Reading a minibinder's interface with a cyanobacterial S23 ribosomal protein

The binder covers a largely helical face of the target, an S23 ribosomal protein from Cyanophyceae. Leucines, valines and alanines form a hydrophobic strip along this face, with charged side chains, a tryptophan and a short loop around it. The binder, a 94-residue miniprotein, lays its first two helices against this surface. All structures and binding effects here come from computation, and none should be taken as an experimental result.

Target sequence: MSQFLTRKQRYIIDQLPIRLGGIAANLARVNSFGKNPKNSKLVASLLRESAWFIEWSAPDTSLEFALELVEIQRQIVRWLADWSRIWNDELEREIVLAKSQNWSESLLIRSGLLEP

Starting binder sequence: EEEEEEEEEEEEEELEELFRILLSGFLAMMKKAKKGGSGDALKVLYYFDPYFDAIEDLASKILKNFGLSPEKSKEYEEAAESILEFLRELREEA

The predicted pose of the binder on its target:
């Protein structure tokens, strides 16, 4: 049954804290896998999936949380629109990794998955 | 030739998907501001400029790299008109 569902359909079945955790997990993986310069395509796909997850979860959050999520989405979109330049510039690449990790930690705290 | 055309088609599709994603975030904010009353409307208006800049930059990249078919140009114009109409409504409520 689940193998016939789209990615969106599988994602929105989960409750909001789990959905936000999925965003945080992908952003942590951006930092982890992005340390290897050969992982450009993988890192881009993790960012794109994070932007999709934000699209599919932000409507269900409070306004203030939604504003934070769409700021992340906006930055991801700007990076992906210029990805070759961003990834091939060591400084820009490190910024992607550092920001993604910070967003992941903030989202975990805000999602309620981390006690208290 | 075919390889170049395929790469341009893939890049165009990626930029268009990114535009759709960015618009979806803007629409989510608009919907929440509409529900939340004047205080929430002011919050959305405060953050609007950076988001609008991102929409404009991405639209410019699509235009610069690929041009727009009449169908896609109309689609983007309709999205822009919807955003402007919502902003008018939001300002009147604030």
């Amino acid at each position: 049954m689940s193998q016939f569902l789209t990615r969106k359909q599988r994602y929105i079945i989960d409750q909001l804290p789990i959905r936000l955790g999925g965003i945080a997990a992908n952003l942590a993986r951006v930092n982890s896998f992005g340390k290897n310069p050969k992982n450009s395509k993988l890192v881009a796909s993790l960012l794109r999936e994070s932007a999709w997850f934000i699209e599919w979860s932000a409507p269900d959050t409070s306004l203030e949380f939604a504003l934070e999520l769409v700021e992340i989405q906006r930055q991801i979109v700007r990076w992906l629109a210029d990805w070759s330049r961003i990834w091939n510039d060591e400084l820009e690449r490190e910024i992607v990794l550092a920001k993604s990790q910070n967003w992941s930690e903030s989202l975990l705290i805000r999602s309620g998955l981390l006690e208290p | 030739e075919e390889e170049e055309e395929e790469e341009e088609e893939e890049e165009e599709e990626e930029l268009e998907e990114l535009f759709r994603i960015l618009l979806s975030g803007f629409l989510a904010m608009m919907k929440k501001a509409k529900k939340g009353g004047s205080g929430d409307a002011l919050k959305v208006l405060y953050y609007f400029d950076p988001y609008f800049d991102a929409i404009e930059d991405l639209a410019s990249k699509i235009l610069k790299n690929f041009g727009l078919s009449p169908e896609k140009s109309k689609e983007y114009e309709e999205a822009a008109e919807s955003i402007l109409e919502f902003l008018r409504e939001l300002r009147e409520e604030a």

Every mutation is in the binder, and target residues are always identified as the target's. Each mutant is built on the running best and compared with it, beginning with the starting design.

Do I21N, K43V and K61I together damage binding? They do; predicted binding suffers badly. In the starting design, I21 on the first helix sits against target A51, W52, Q73 and V77, while K43 and K61 on the second rest on target L63 and A81. The mutant has no reliable modelled pose. A polar asparagine plausibly suits that largely hydrophobic site poorly, but the three mutations cannot be judged separately.

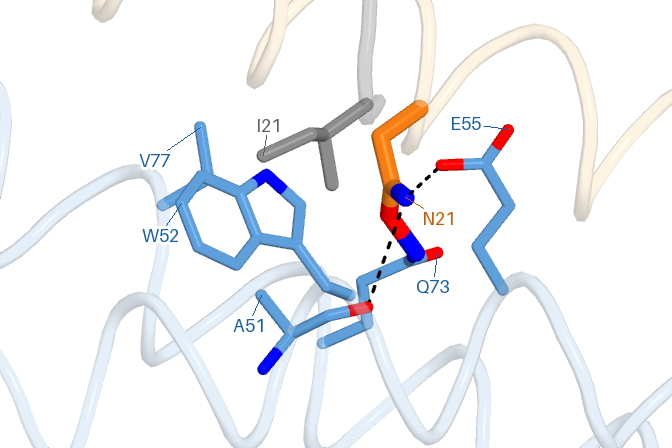
I21N beside target A51, W52, E55, Q73 and V77, with the old side chain gray, the new one orange and target residues blue, as in every close-up. The close-ups each come from a single predicted structure, whose polar contacts are dashed; the description keeps to bonds found in a majority of the models.

What happens to binding if we go with S24K, K43E and D53S? It is predicted to weaken. K24 lies against target E55, as the serine does, without forming a salt bridge. Position 43 moves from target L63 to L67, and position 53 loses a marginal contact with target R78. The charge reversal at 43 may be unwelcome near target E64, though it is not tested alone.

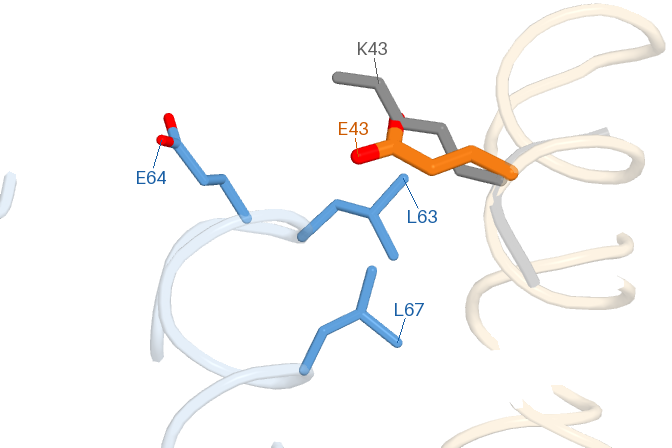
K43E with target L63, E64 and L67.

Would P50E tighten or loosen the grip on the target? Tighten it, by prediction. P50, in the second helix, only grazes target R74, whereas the glutamate lies against that arginine and forms a salt bridge with it. The charge pairing may help, and so may removing proline, which lacks the backbone amide hydrogen that helices use for hydrogen bonding. This mutant becomes the running best.

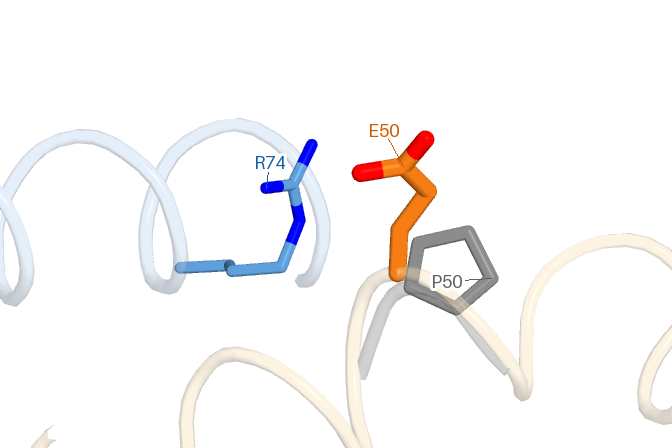
P50E with target R74.

In which direction do R20G, K32A and D40K shift affinity? Sharply downward, in the model. In the running best, R20 pairs with target E55 and D40 rests on target L63. K32 hydrogen bonds to the backbone of target P59 and T61 while lying against target P59, L63 and A66. Glycine and alanine are too short to do those jobs, which may explain why the mutant finds no convincing placement, but the blame cannot be divided.

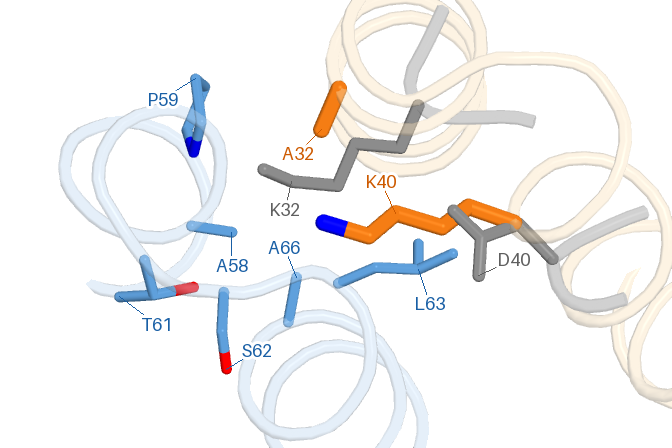
K32A and D40K with target A58, P59, T61, S62, L63 and A66.

Could you say whether R20Y, I21V and Y47H tend to improve or spoil binding? They are predicted to spoil it severely. Tyrosine cannot reproduce the salt bridge from R20 to target E55, valine offers less than I21 to target A51, W52 and Q73, and histidine replaces a larger ring lying on target L67 and E71. With no trustworthy pose to inspect, any of these could contribute.

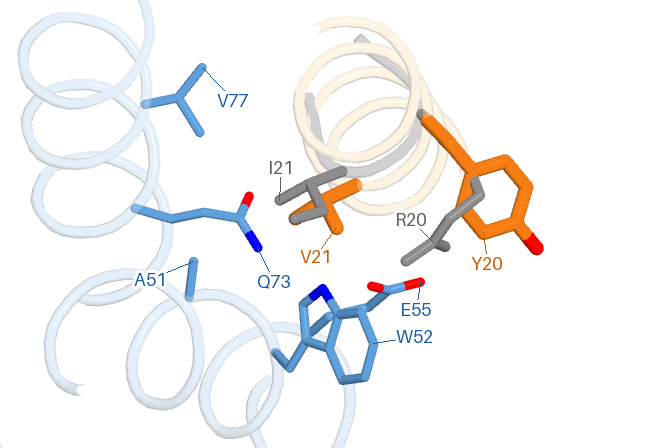
I21V and R20Y with target A51, W52, E55, Q73 and V77.

Is binding damaged by S24R, G25Q and D40E? No; predicted binding is stable. R24 forms a salt bridge with target E55, but R20 loses its own. Where G25 hardly reaches the target, glutamine lies against target V70 and Q73 and hydrogen bonds to target Q73 and the backbone of target I54. E40 stays on target L63. Elsewhere, L22 and D57 lose packing against target R74 and R78, respectively. Gains and losses seem to cancel, and the mutant is not kept.

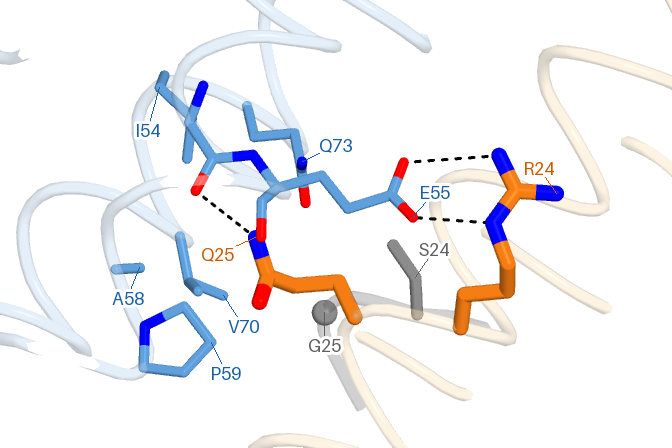
G25Q and S24R with target I54, E55, A58, P59, V70 and Q73.

What happens to binding with E14Y? Little; the prediction is roughly unchanged. E14, on the first helix, forms a salt bridge with target R48. The tyrosine instead leans on target L80 and hydrogen bonds to its backbone, while L18 loses touch with target V77. This looks like an even trade, and the running best keeps its glutamate.

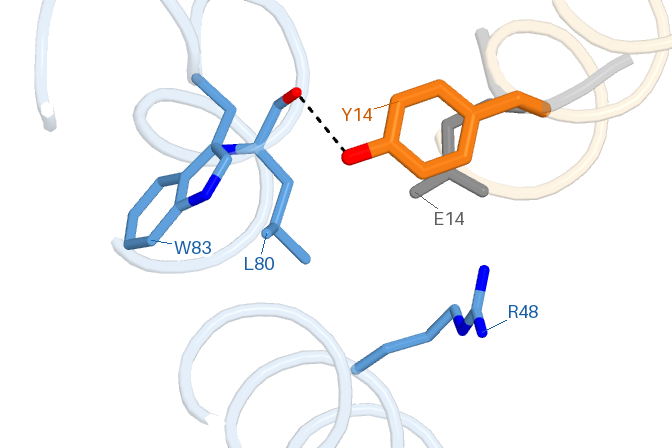
E14Y with target R48, L80 and W83.

Would S24M tighten or loosen the grip? The model says loosen it. Methionine lies against target E55 just as serine does and gains no new partner. A longer, nonpolar side chain may be a poor neighbour for that carboxylate, although the contacts alone do not explain the loss.

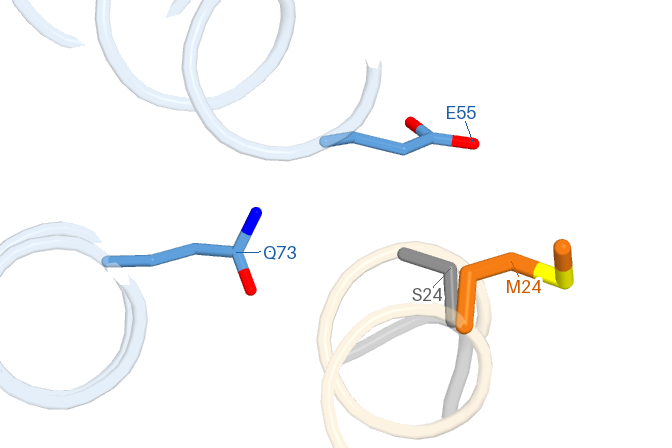
S24M with target E55 and Q73.

Which way do E14F, I21T and K61Y move affinity? Downward; a large drop is predicted. Phenylalanine cannot keep the salt bridge from E14 to target R48, threonine puts a smaller, more polar group against target A51, W52 and Q73, and tyrosine replaces a lysine that hydrogen bonds to the backbone of target A81. No dependable pose emerges. Since another aromatic residue is tolerated at 14, suspicion falls more on 21 and 61, without settling on either.

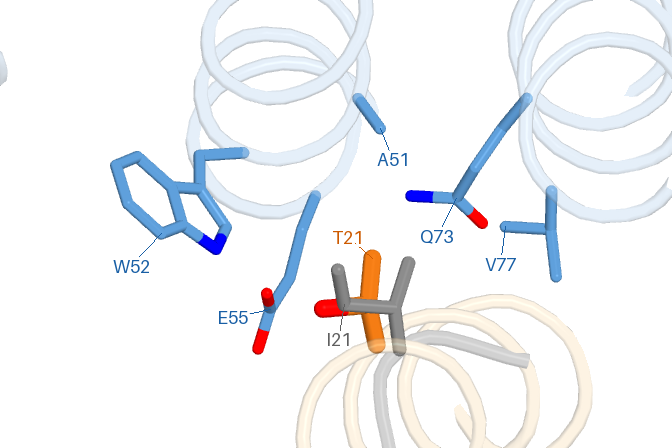
I21T with target A51, W52, E55, Q73 and V77.

Do E11R, E16Q and Y47S tend to improve or spoil binding? They are predicted to improve it. Positions 11 and 16, on the first helix, have no lasting target contact before or after. Y47 lies on target L67 and E71, whereas serine only brushes target L67. K61 gains contact with target D82, while Y51 loses its hydrogen bond to target Q73 and A54 its contact with target R74. These contacts do not explain the gain. Making a very acidic binder less negative might help, but no single mutation can be credited. All three pass into the running best.

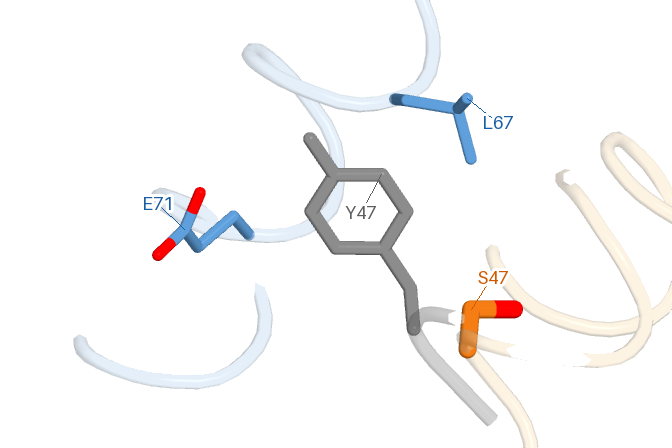
Y47S with target L67 and E71.

Does S24D damage binding? It does; predicted binding suffers. The aspartate sets a negative charge close to target E55, so repulsion is a likely cause. The disturbance also spreads: I21 loses packing against target V77, K32 against target P59, and D57 against target R78.

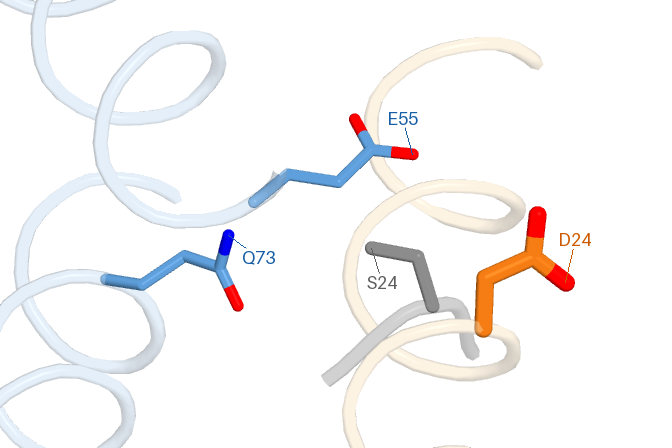
S24D with target E55 and Q73.

What happens to binding if we choose K32L? It gets weaker in the model. Leucine still lies against target P59 and L63, but it misses target A66 and has no amino group to bond with the backbone of target P59 and T61. New packing by A28, V44 and A54 does not compensate. This site appears to want a polar tip as well as a hydrocarbon stem.

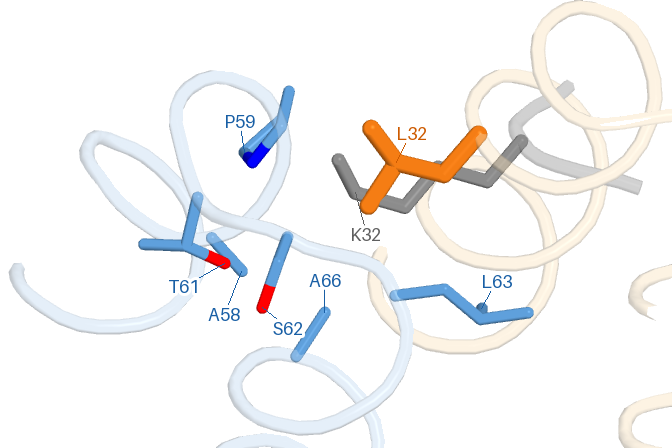
K32L with target A58, P59, T61, S62, L63 and A66.

Would L18A, E50Q and Y51N tighten or loosen the grip? They are expected to loosen it. L18 spans target V77, L80 and A81, of which alanine reaches only the first. Q50 and N51 both hydrogen bond to target R74 in place of packing against it, and K61 loses its packing on target A81 and D82. The new hydrogen bonds may be poor payment for lost hydrophobic cover, though the mutations are not separated.

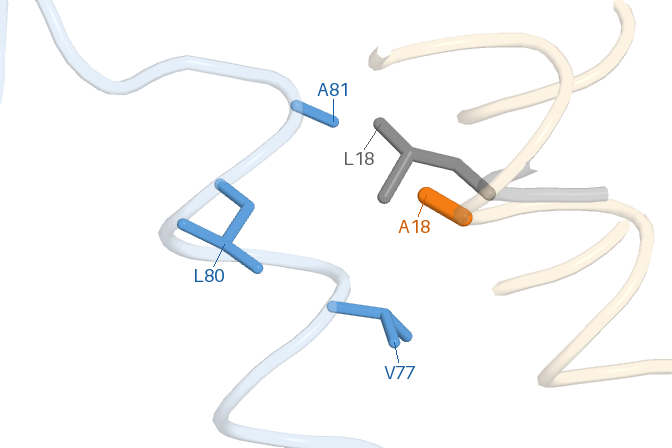
L18A with target V77, L80 and A81.

In which direction does E50G shift affinity? Upward; a rise is predicted. By this stage E50 lies against target R74 without a steady salt bridge, and glycine scarcely contacts that arginine. A54 regains its packing on target R74, while E14 loses its salt bridge to target R48. Removing the side chain may let the second helix settle differently. Since glutamate and glycine both improve on what they replace, the earlier gain may owe more to losing proline than to pairing charges. G50 joins the running best.

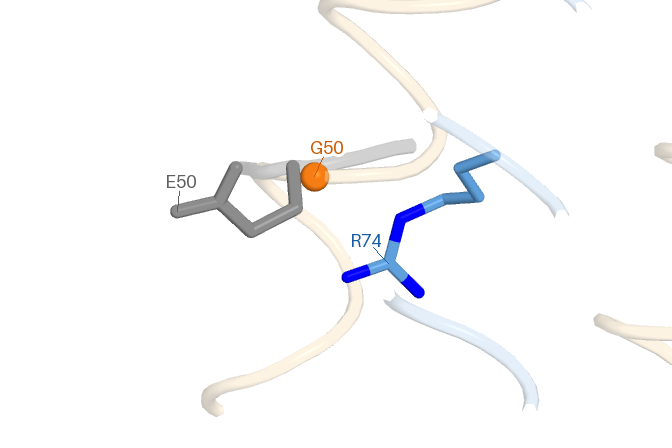
E50G with target R74.

Would you expect D57Y to improve or spoil binding? It is predicted to spoil it badly. D57, on the second helix, lies against target R78 and forms a salt bridge with it. Tyrosine keeps the packing and reaches target A81, but cannot pair charges. N65 also loses its hydrogen bonds to target D82 and the backbone of target A81. The lost carboxylate and the added bulk may both matter, and new hydrophobic contacts from L15 and L58 do not offset them.

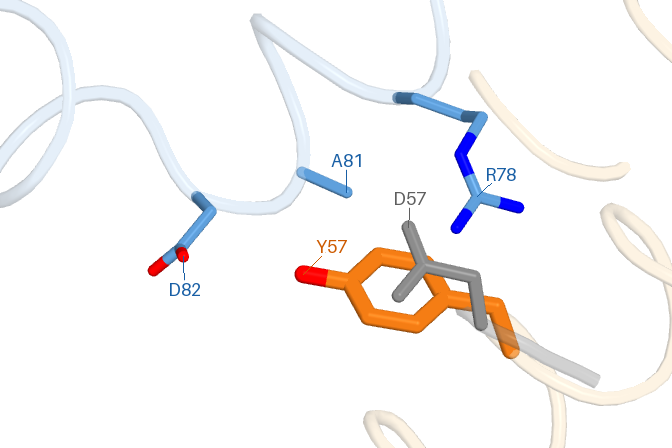
D57Y with target R78, A81 and D82.

Do A28F, Y51L and D57Y damage binding? They do; the predicted loss is large. A28, on the first helix, just grazes target P59, whereas phenylalanine covers target A58, P59 and V70. Position 51 shifts from target R74 to V70. Y57 again lacks the salt bridge to target R78, and N65 again loses its hydrogen bonds. D57Y alone causes a large predicted loss, so it could account for this one, and the other two do not rescue it.

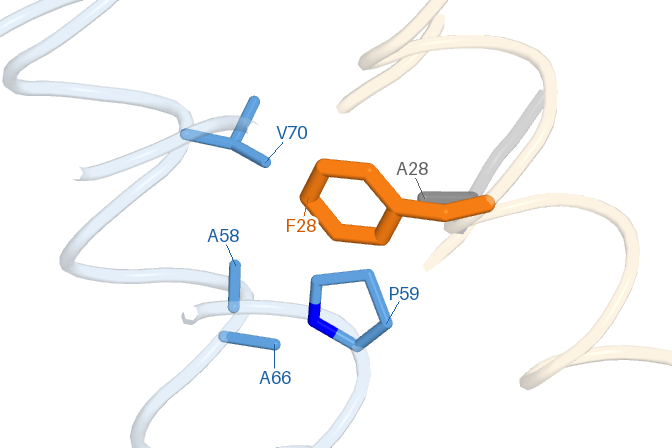
A28F with target A58, P59, A66 and V70.

What happens to binding with L27N? The model has it weakening sharply. Neither residue makes a steady contact with the target from this first-helix position, so direct contacts offer no explanation. Elsewhere some contacts form, but L22 leaves target V77, A54 leaves target R74, and K61 loses its salt bridge with target D82. The leucine may support the binder's own fold, which asparagine, polar and a poor helix former, could unsettle.

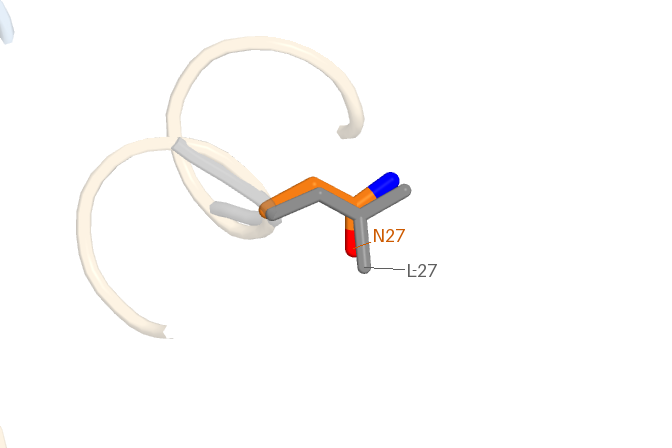
L27N, with no target residue near enough to be drawn.

Would K32N tighten or loosen the grip? Loosen it considerably, by prediction. Asparagine still hydrogen bonds to backbone, at target A58 and T61, and touches target L63, but loses the lysine's packing on target P59 and A66. M29 also parts from target A66. Taken with K32L, this suggests that neither hydrogen bonding nor packing suffices alone, and that lysine suits the site by supplying both with a long reach.

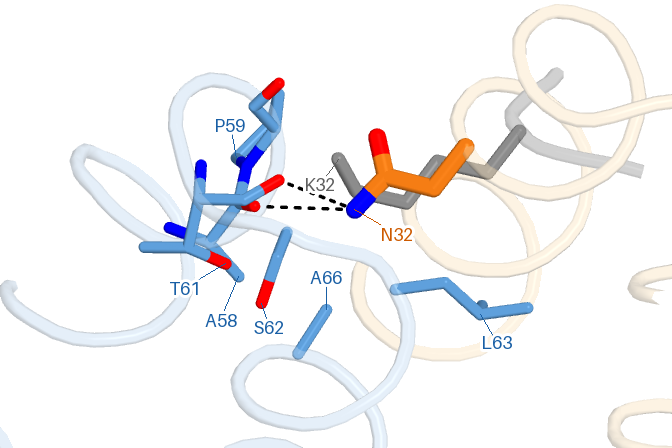
K32N with target A58, P59, T61, S62, L63 and A66.

Which way do A28F, Y51L and A54L move affinity? Downward; the model predicts a drop. F28 again covers target A58, P59 and V70, and L51 stays on target R74. A54 touches both target R74 and R78, but leucine keeps only the latter. I21, K43 and D57 lose packing against target V77, L63 and R78, respectively. Extra bulk may hold the helices off the surface, though no one mutation is shown to be responsible.

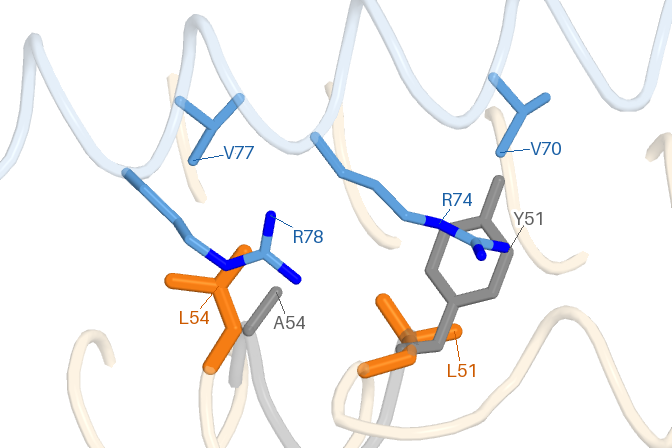
A54L and Y51L with target V70, R74, V77 and R78.

The best design overall is the E50G mutant, which differs from the start by E11R, E16Q, Y47S and P50G. Its predicted binding is far better than the starting design's, and its interface is modelled with confidence.

Final binder sequence: EEEEEEEEEEREEELQELFRILLSGFLAMMKKAKKGGSGDALKVLYSFDGYFDAIEDLASKILKNFGLSPEKSKEYEEAAESILEFLRELREEA

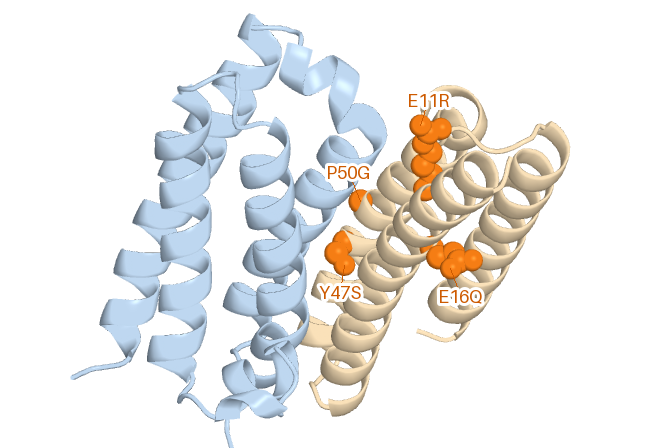
The final complex, with the target pale blue, the binder pale orange and the side chains that differ from the start as orange spheres.

The predictions favor a binder that covers this target's hydrophobic strip with aliphatic side chains: L18 on target V77, L80 and A81, I21 between target A51, W52, Q73 and V77, L22 on target R74 and V77, and M29 on target A66, L67 and V70. Every mutant altering I21 loses a reliable pose, though each carries other mutations too.

Around that strip, the clearest preferences are lysine at 32, for the backbone and hydrophobic surface around the target's loop, and aspartate at 57, opposite target R78. The best model also pairs R20 with target E55, K43 with target E64 and K61 with target D82, while E17 hydrogen bonds to target W52 and N65 to target A81 and D82. These contacts have no single-mutation tests behind them.

Small residues suit other positions: serine at 24, glycine at 50 and, on less direct evidence, serine at 47 and alanine at 54. The predictions argue against aspartate or methionine beside target E55, leucine or asparagine at 32, tyrosine at 57 and proline at 50. They also favor keeping L27, which appears to serve the interface without touching the target.